# Mutating a nanobody against ferrous iron transport protein A

The site on ferrous iron transport protein A from Planctomycetales posed a problem of mixed chemistry. Acidic and amide side chains lay beside aliphatic ones, across strands, loops and helices. A binder had to cover the greasy parts while compensating any polar group it stripped of water.

Target sequence: MSDIENPDQYTLDRLPVGATARVRAVQGDDAIAIRLLEMGILEGESIELVGAAPLGDPLEFRVQGYHLSLRKTEARRVVVEPDA

Starting nanobody (VHH, 125 residues): QVQLQESGGGLVQAGGSLRLSCAASGRTSSIYLMGWFRKAPGKEREFVAAIILRKDSTYYADSVKGRFAFSRDNAKNTVYLQMNSLKPEDTAVYYCVAGEPIRGNSVYLLALKYWGQGTQVTVSS

Predicted starting complex, target first:
């Protein structure tokens, strides 16, 4: 079989409700990526998915003791390592 | 691989100015972002300013817009943060940061891999 299969990066939009993860990086080099860093989404920070809107988007997270909402397209920018 | 050296911190009265410097050395060709974060006692690390080097795009936290100005000297791999109209709330340890891209991928990854040791800025009222 092909050796070119891309393993999925585990991104913040894939986190189950109630789960926590550790931020590894933010993807991109544009204003959206910088805005995510500004919100405290930094390598090594813990982040929890606390809920989602009724249609599943946007998602609500807790980071650094406060809540923030991200659309799934924004959350896909955040590469994470889920907690055990 | 990359070392960051901050300088320019100190004690200043409210309304005053300071200029921070951060020199990058080592394998600096891989750096695509440089910037500043700060940490005050009892608070989380706070983004201050950053530049995307390849795009020459500068970004500021809302709390410092209009007061702080980011600049760089590409020949020296050095960035500066001119801090004007300083307030006691600006008191913090200021850290220079640098990020490098994901190699071999068309997507840049903003991983703030390199952090300086920090320089203290204290603003008295």
């Amino acid at each position: 079989m092909s050796d070119i299969e891309n393993p999925d990066q585990y991104t913040l939009d894939r986190l189950p409700v109630g789960a926590t993860a550790r931020v590894r990086a933010v993807q991109g080099d544009d204003a959206i990526a910088i805005r995510l860093l500004e919100m405290g989404i930094l390598e090594g920070e813990s982040i929890e998915l606390v809920g989602a809107a009724p249609l599943g988007d946007p998602l609500e997270f807790r980071v650094q003791g406060y809540h923030l909402s991200l659309r799934k397209t924004e959350a896909r920018r955040v590469v994470v390592e889920p907690d055990a | 691989q990359v070392q960051l050296q901050e300088s320019g911190g100190g004690l200043v009265q409210a309304g005053g100015s300071l200029r921070l410097s951060c020199a990058a050395s080592g394998r600096t060709s891989s750096i695509y972002l440089m910037g500043w974060f700060r940490k005050a006692p009892g608070k989380e690390r706070e983004f201050v300013a950053a530049i995307i080097l390849r795009k020459d795009s500068t970004y500021y936290a809302d709390s410092v817009k209009g007061r702080f100005a980011f600049s760089r000297d590409n020949a020296k791999n050095t960035v500066y943060l001119q801090m004007n109209s300083l307030k006691p709330e600006d008191t913090a340890v200021y850290y220079c940061v640098a990020g490098e891209p994901i190699r071999g991928n068309s997507v840049y990854l903003l991983a703030l891999k390199y952090w300086g040791q920090g320089t203290q800025v204290t603003v008295s009222s």

Nothing here was measured: all structures and binding effects were computed predictions. Numbering ran sequentially along each chain, not by an antibody scheme. Each mutant was built from the best nanobody so far, the incumbent, and compared with it. The starting design had no reliable bound model.

## 1. V107→I

The V107→I mutant, altered in CDR3, was predicted to bind neither more strongly nor more weakly. The isoleucine, one carbon larger, only grazed target D29, apparently too little to matter. The starting design remained the incumbent.

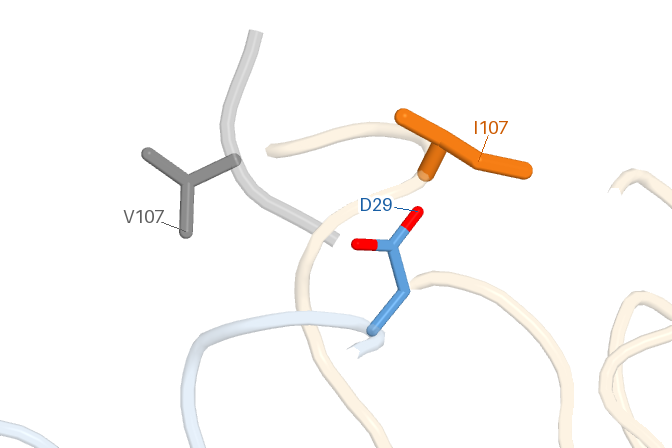
V107→I near target D29, with the old binder laid onto the new pose; close-ups show old side chains in gray, new ones in orange and target residues in blue. Throughout, dashed lines are the polar contacts of just the one model drawn; the text follows the consensus of the predictions, so the two can differ.

## 2. K55→R, G104→V, L109→I

For K55→R in CDR2 with G104→V and L109→I in CDR3, the computed binding verdict was unfavorable. Neither mutant nor incumbent could be placed reliably on the target, so contacts offered no explanation. The mutations were dropped.

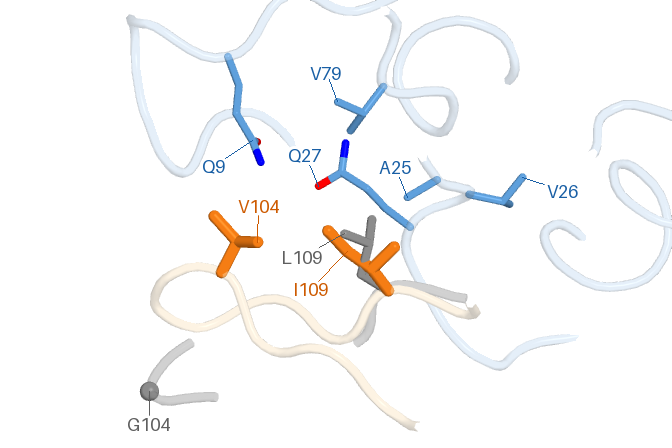
L109→I and G104→V, with target Q9, A25, V26, Q27 and V79.

## 3. S57→T, I102→T, Y108→I

After S57→T in CDR2 and I102→T and Y108→I in CDR3, the modelled interface was plausibly more stable. A defined pose appeared, with binder I108 hydrogen-bonded to target G28, backbone to backbone. Neither threonine made a lasting contact. Branched isoleucine favors an extended backbone, which may have suited this pairing, but no mutation was isolated. All three entered the incumbent.

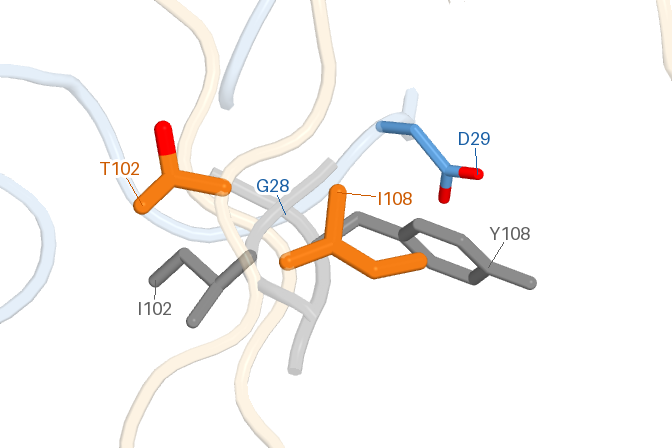
Y108→I and I102→T, with target G28 and D29.

## 4. G104→V, N105→G, V107→I

The CDR3 mutant G104→V, N105→G, V107→I was predicted to bind worse than the incumbent. Binder V107 had rested against target Q27, while positions 104 and 105 had no steady partner. The mutant lost its defined pose, possibly because moving a glycine changed where the loop could bend. It was discarded.

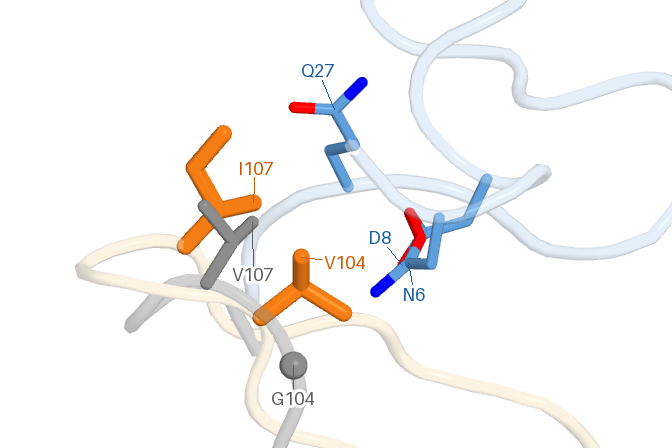
V107→I and G104→V, with target N6, D8 and Q27.

## 5. Y59→L, I108→K, K113→D

Combining Y59→L in CDR2 with I108→K and K113→D in CDR3 gave a far weaker predicted binder, which was rejected. Binder Y59 had covered target helix residues A31 and I34, I108 had paired with target G28, and K113 had brushed target E43. No reliable pose survived. Losing the broad ring, or bringing an acid near a glutamate, could each have contributed.

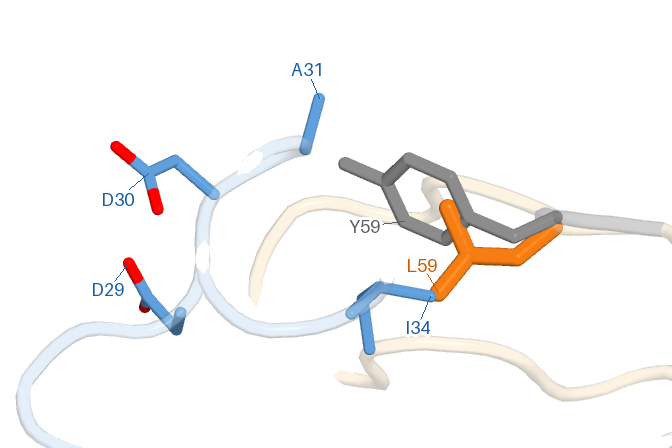
Y59→L with target D29, D30, A31 and I34, the mutant laid onto the earlier design's pose.

## 6. I52→T, L109→S, L110→Q

With I52→T in CDR2 and L109→S and L110→Q in CDR3, the predicted effect on binding was unfavorable. Binder I52 had lain against target D29 and L109 against target Q27, while L110 had shared a backbone hydrogen bond with target V26. The pose became uncertain, perhaps because three polar replacements offered less nonpolar surface to bury. The incumbent stood.

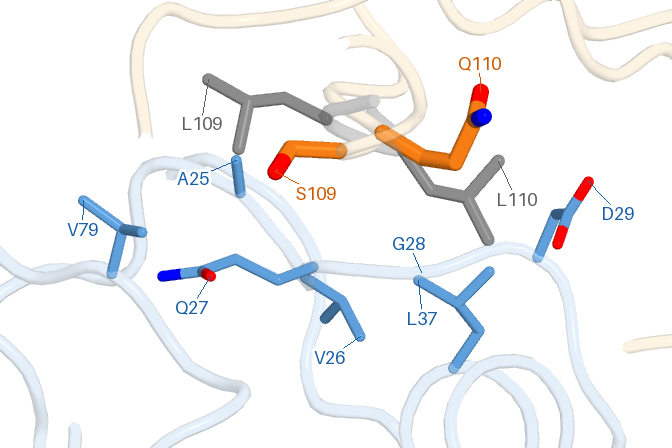
L110→Q and L109→S, with target A25 through D29, L37 and V79.

## 7. G104→V, V107→I, L112→I

The CDR3 mutations G104→V, V107→I and L112→I left the modelled interface plausibly far more stable, and all were kept. Binder V104, at a previously unengaged position, hydrogen-bonded through its backbone to target N6 and leaned on target D8. Binder I107 added target I4 and N6 to the Q27 contact, while I112, like the leucine, only skimmed target L42 and E43. Binder N105 gained hydrogen bonds to target N6 and D8, and L109 reached target A25.

Engaging the target's N-terminal segment probably drove the gain. Mutant 4 had shared two of these mutations, so retaining N105, adding I112, or both seemed to matter.

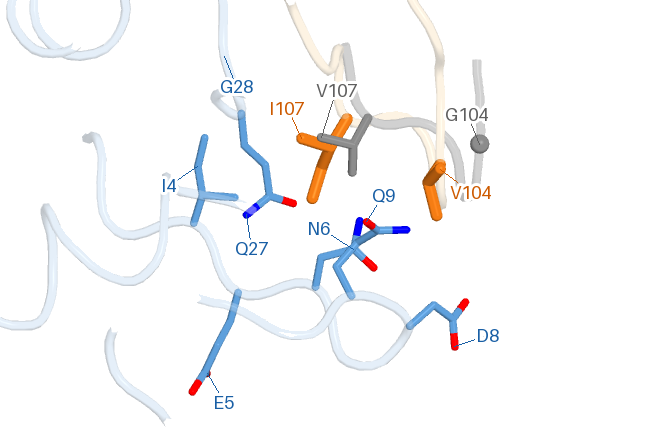
V107→I and G104→V, with target I4, N6, D8 and Q27.

## 8. V104→G, N105→G, I108→Y

Predicted binding of the CDR3 mutant V104→G, N105→G, I108→Y was judged far worse, and the incumbent was retained. The glycines gave up the hydrogen bonds to target N6 and D8, a likely cost. Binder Y108 still paired with target G28, so that backbone bond did not require isoleucine. Binder L109 lost target A25 and V79, and L110 shifted from target D29 to L37.

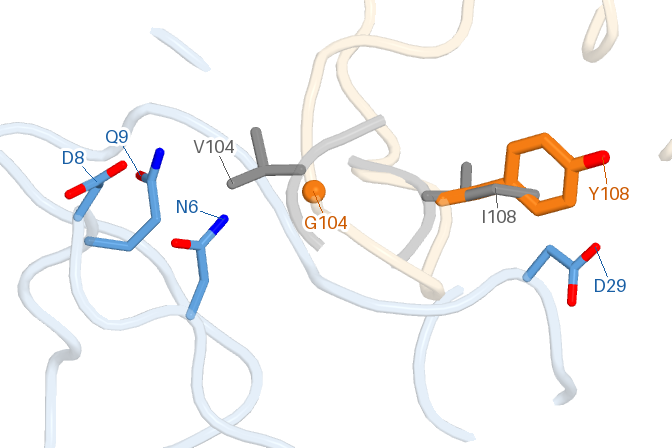
I108→Y and V104→G, with target N6, D8, Q9 and D29.

## 9. N105→S, I108→T, L110→H

The mutant carrying N105→S, I108→T and L110→H in CDR3 was a far weaker binder in prediction and was set aside. The original residues had hydrogen-bonded to target N6 and D8, G28, and V26, respectively; now no dependable pose emerged. Serine may have been too short, or the polar replacements may have sheltered the backbone pairing poorly.

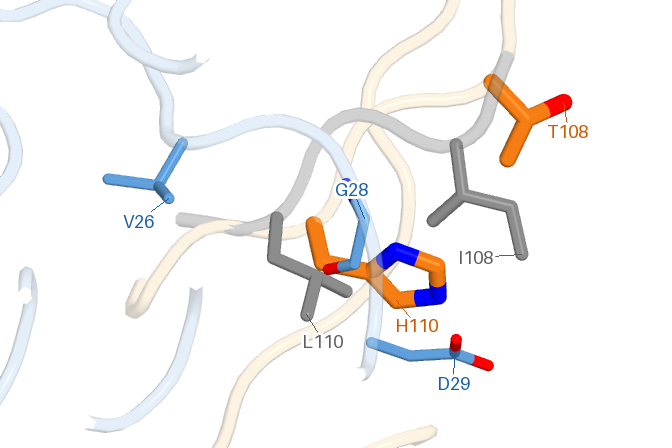
L110→H and I108→T, with target V26, G28 and D29.

## 10. Y32→F

For Y32→F in CDR1, the computed verdict was strongly unfavorable. The ring still lay against target D29 but, lacking the hydroxyl, lost its hydrogen bond there. Bonds from binder V104 to target N6 and from binder N105 to target D8 also vanished. A new salt bridge between binder R54 and target D29 did not compensate. The partly covered carboxylate apparently needed this well-placed donor, and tyrosine stayed.

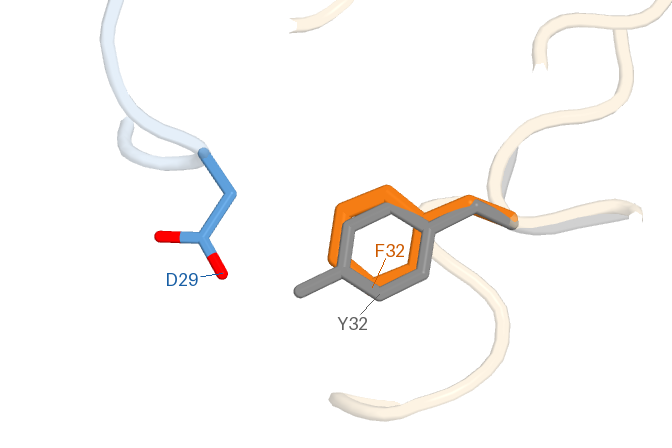
Y32→F beside target D29.

## 11. I107→A

After I107→A in CDR3, the predicted interface was plausibly far less stable. Isoleucine had spanned target I4, N6 and Q27; alanine held none of them. Binder V104 lost its bond to target N6 and A111 its contact with target E43, although L110 gained target L37. Bulk here seemed to brace the surrounding loop, and isoleucine was retained.

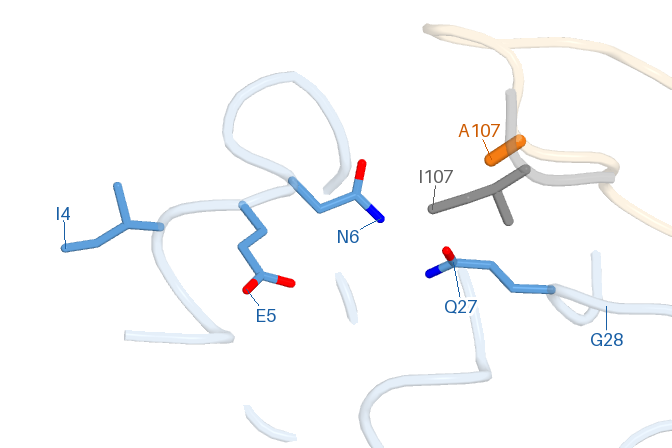
I107→A, with target I4, N6, Q27 and G28.

## 12. N105→G

The CDR3 mutant N105→G was judged worse in computed binding and was not kept. Removing the amide erased its hydrogen bonds to target N6 and D8, and binder V104's backbone bond to N6 went too. Asparagine probably offered both polar partnering and a less flexible loop, which might also account for part of the losses in mutants 4 and 8.

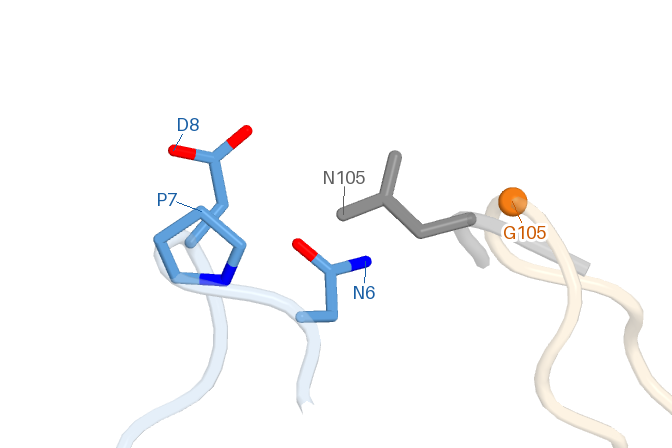
N105→G, with target N6, P7 and D8.

## 13. P101→A

The P101→A mutant, changed in CDR3, was the stronger predicted binder and became the incumbent. Neither residue steadily touched the target, and binder L110 lost its contact with target D29, so contacts did not explain the gain. Releasing proline's backbone constraint may have let the loop settle differently.

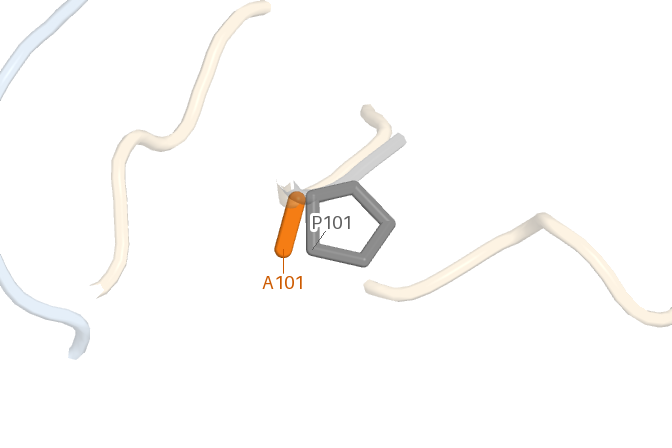
P101→A, with no target residue close enough to draw.

## 14. L110→M

Looking at L110→M in CDR3, the predicted binding verdict was unfavorable. The backbone hydrogen bond to target V26 persisted, leaving no clear explanation in the contacts. Flexible, unbranched methionine may have cost more to hold in place. Leucine stayed.

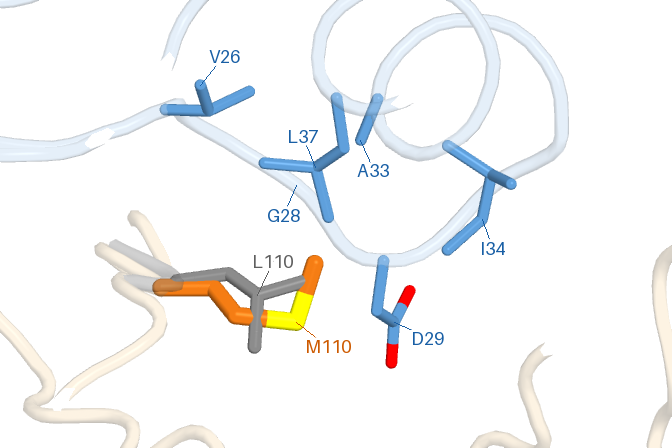
L110→M, with target V26, D29, I34 and L37.

## 15. L33→S, K55→R, Y59→W

With L33→S in CDR1 and K55→R and Y59→W in CDR2, the modelled interface was plausibly much less stable. Binder L33 had grazed target I34 and L37, and Y59 had covered target A31 and I34. Binder K55 had lain against target D29, forming a salt bridge and a hydrogen bond to its backbone. The mutant had no trustworthy pose and was dropped. Arginine and tryptophan preserved charge and aromaticity but may have been too bulky.

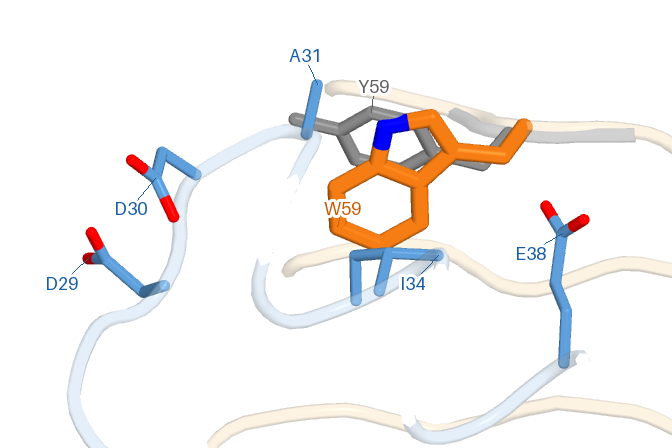
Y59→W with target D29, A31, I34 and E38, the mutant laid onto the earlier design's pose.

## 16. I107→L, I108→K, A111→D

The CDR3 mutant I107→L, I108→K, A111→D was predicted to bind far worse, despite a new salt bridge from binder K108 to target D29. The lysine kept the backbone bond to target G28 but no longer packed against it. Binder L107 retained target Q27 and lost N6. Binder D111 sat where alanine had, against target A25 and E43, plausibly repelling the glutamate. None was carried forward.

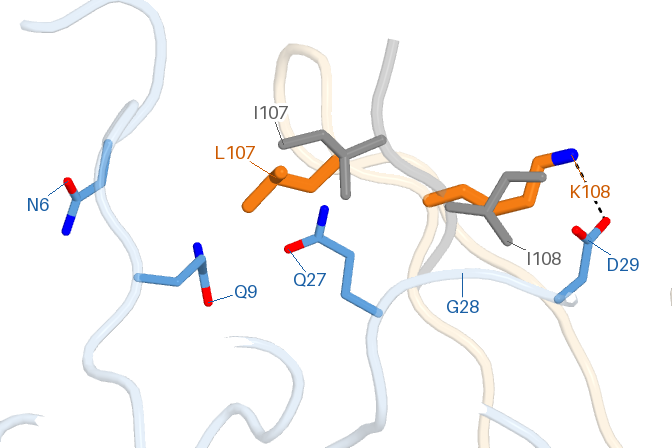
I108→K and I107→L, with target N6, Q27, G28 and D29.

## 17. G99→S, V104→G, I112→L

Making G99→S, V104→G and I112→L in CDR3 produced a much weaker predicted binder, leaving the incumbent in place. Position 99 remained out of contact, while positions 104 and 112 lost slight touches with target N6 and L37, respectively. Binder I52 lost target I34, and binder E44 gained target Q64. These small shifts hardly explained so large a drop; altered loop shape was one possibility.

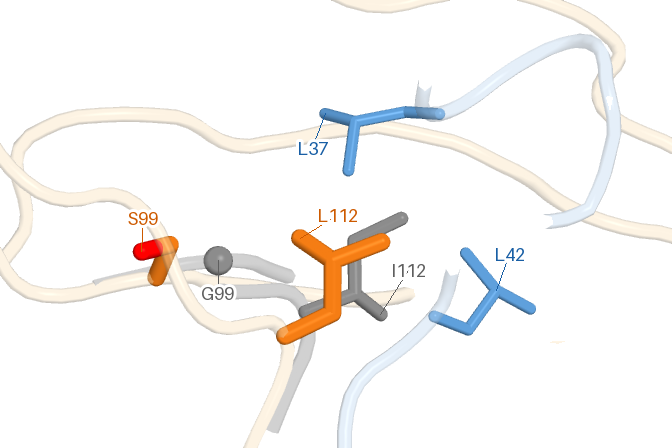
I112→L and G99→S, with target L37 and L42.

## 18. T58→I

For T58→I in CDR2, the computed binding verdict was neutral. Neither side chain had a steady target partner, so the extra hydrophobic surface presumably found nothing to cover. Threonine stayed.

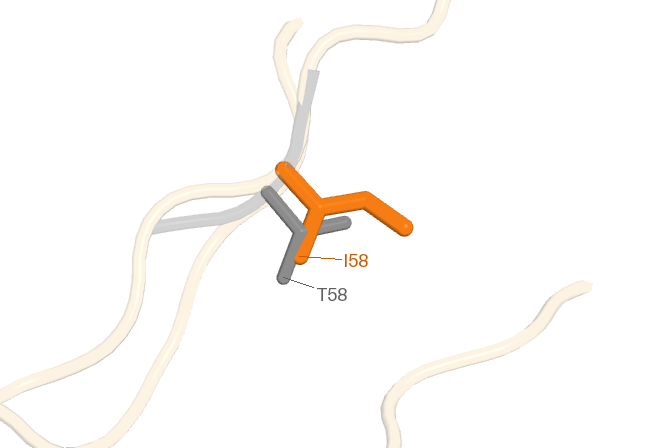
T58→I, with no target residue close enough to draw.

## The best design and what the target favored

Mutant 13 was the overall best, carrying S57→T, P101→A, I102→T, G104→V, V107→I, Y108→I and L112→I. Its modelled interface was confident, and its predicted binding far exceeded that of the start.

Final sequence: QVQLQESGGGLVQAGGSLRLSCAASGRTSSIYLMGWFRKAPGKEREFVAAIILRKDTTYYADSVKGRFAFSRDNAKNTVYLQMNSLKPEDTAVYYCVAGEATRVNSIILLAIKYWGQGTQVTVSS

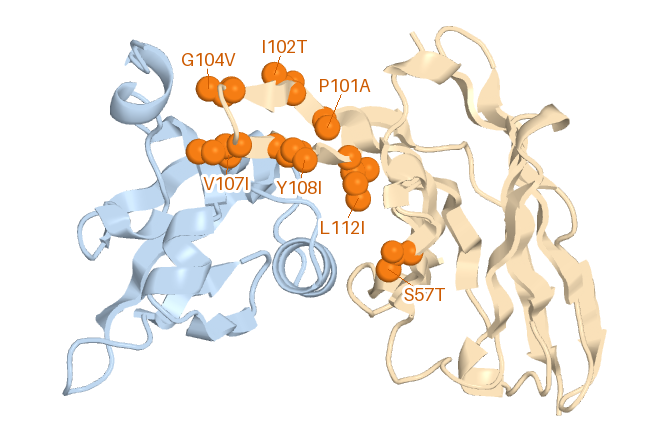
The final complex, with the target pale blue, the binder pale orange and side chains that differ from the start as orange spheres.

The predictions favored an aliphatic CDR3 stretch along the target's strand edge, with binder I108 and L110 pairing backbones with target G28 and V26. Beside them, isoleucine at binder 107 spanned target N6 and Q27, L109 met target Q27, and small, uncharged A111 fitted against target A25 and E43. Alanine was preferred to proline at binder 101, and asparagine to glycine at 105, although the asparagine's hydrogen bonds were not among the final model's main contacts.

Target D29 was best served by hydrogen-bond donors, binder Y32 and K55, with I52 packed alongside. Nonpolar surface from binder I52, Y59 and F47 covered the target helix around I34. In the framework, which was never mutated, binder F37 and W115 met target L42, binder E44 lay against target Y66, and binder R45 formed a salt bridge with target E45.

The clearest changes to avoid, by prediction, were removing the hydroxyl at binder 32, shrinking 107 to alanine, and placing glycine at 105 or methionine at 110. Polar or charged residues at binder 108 to 111, and a return to glycine at 104, also fared poorly, though only in combinations. An extra salt bridge to target D29 did not make up for predicted losses elsewhere.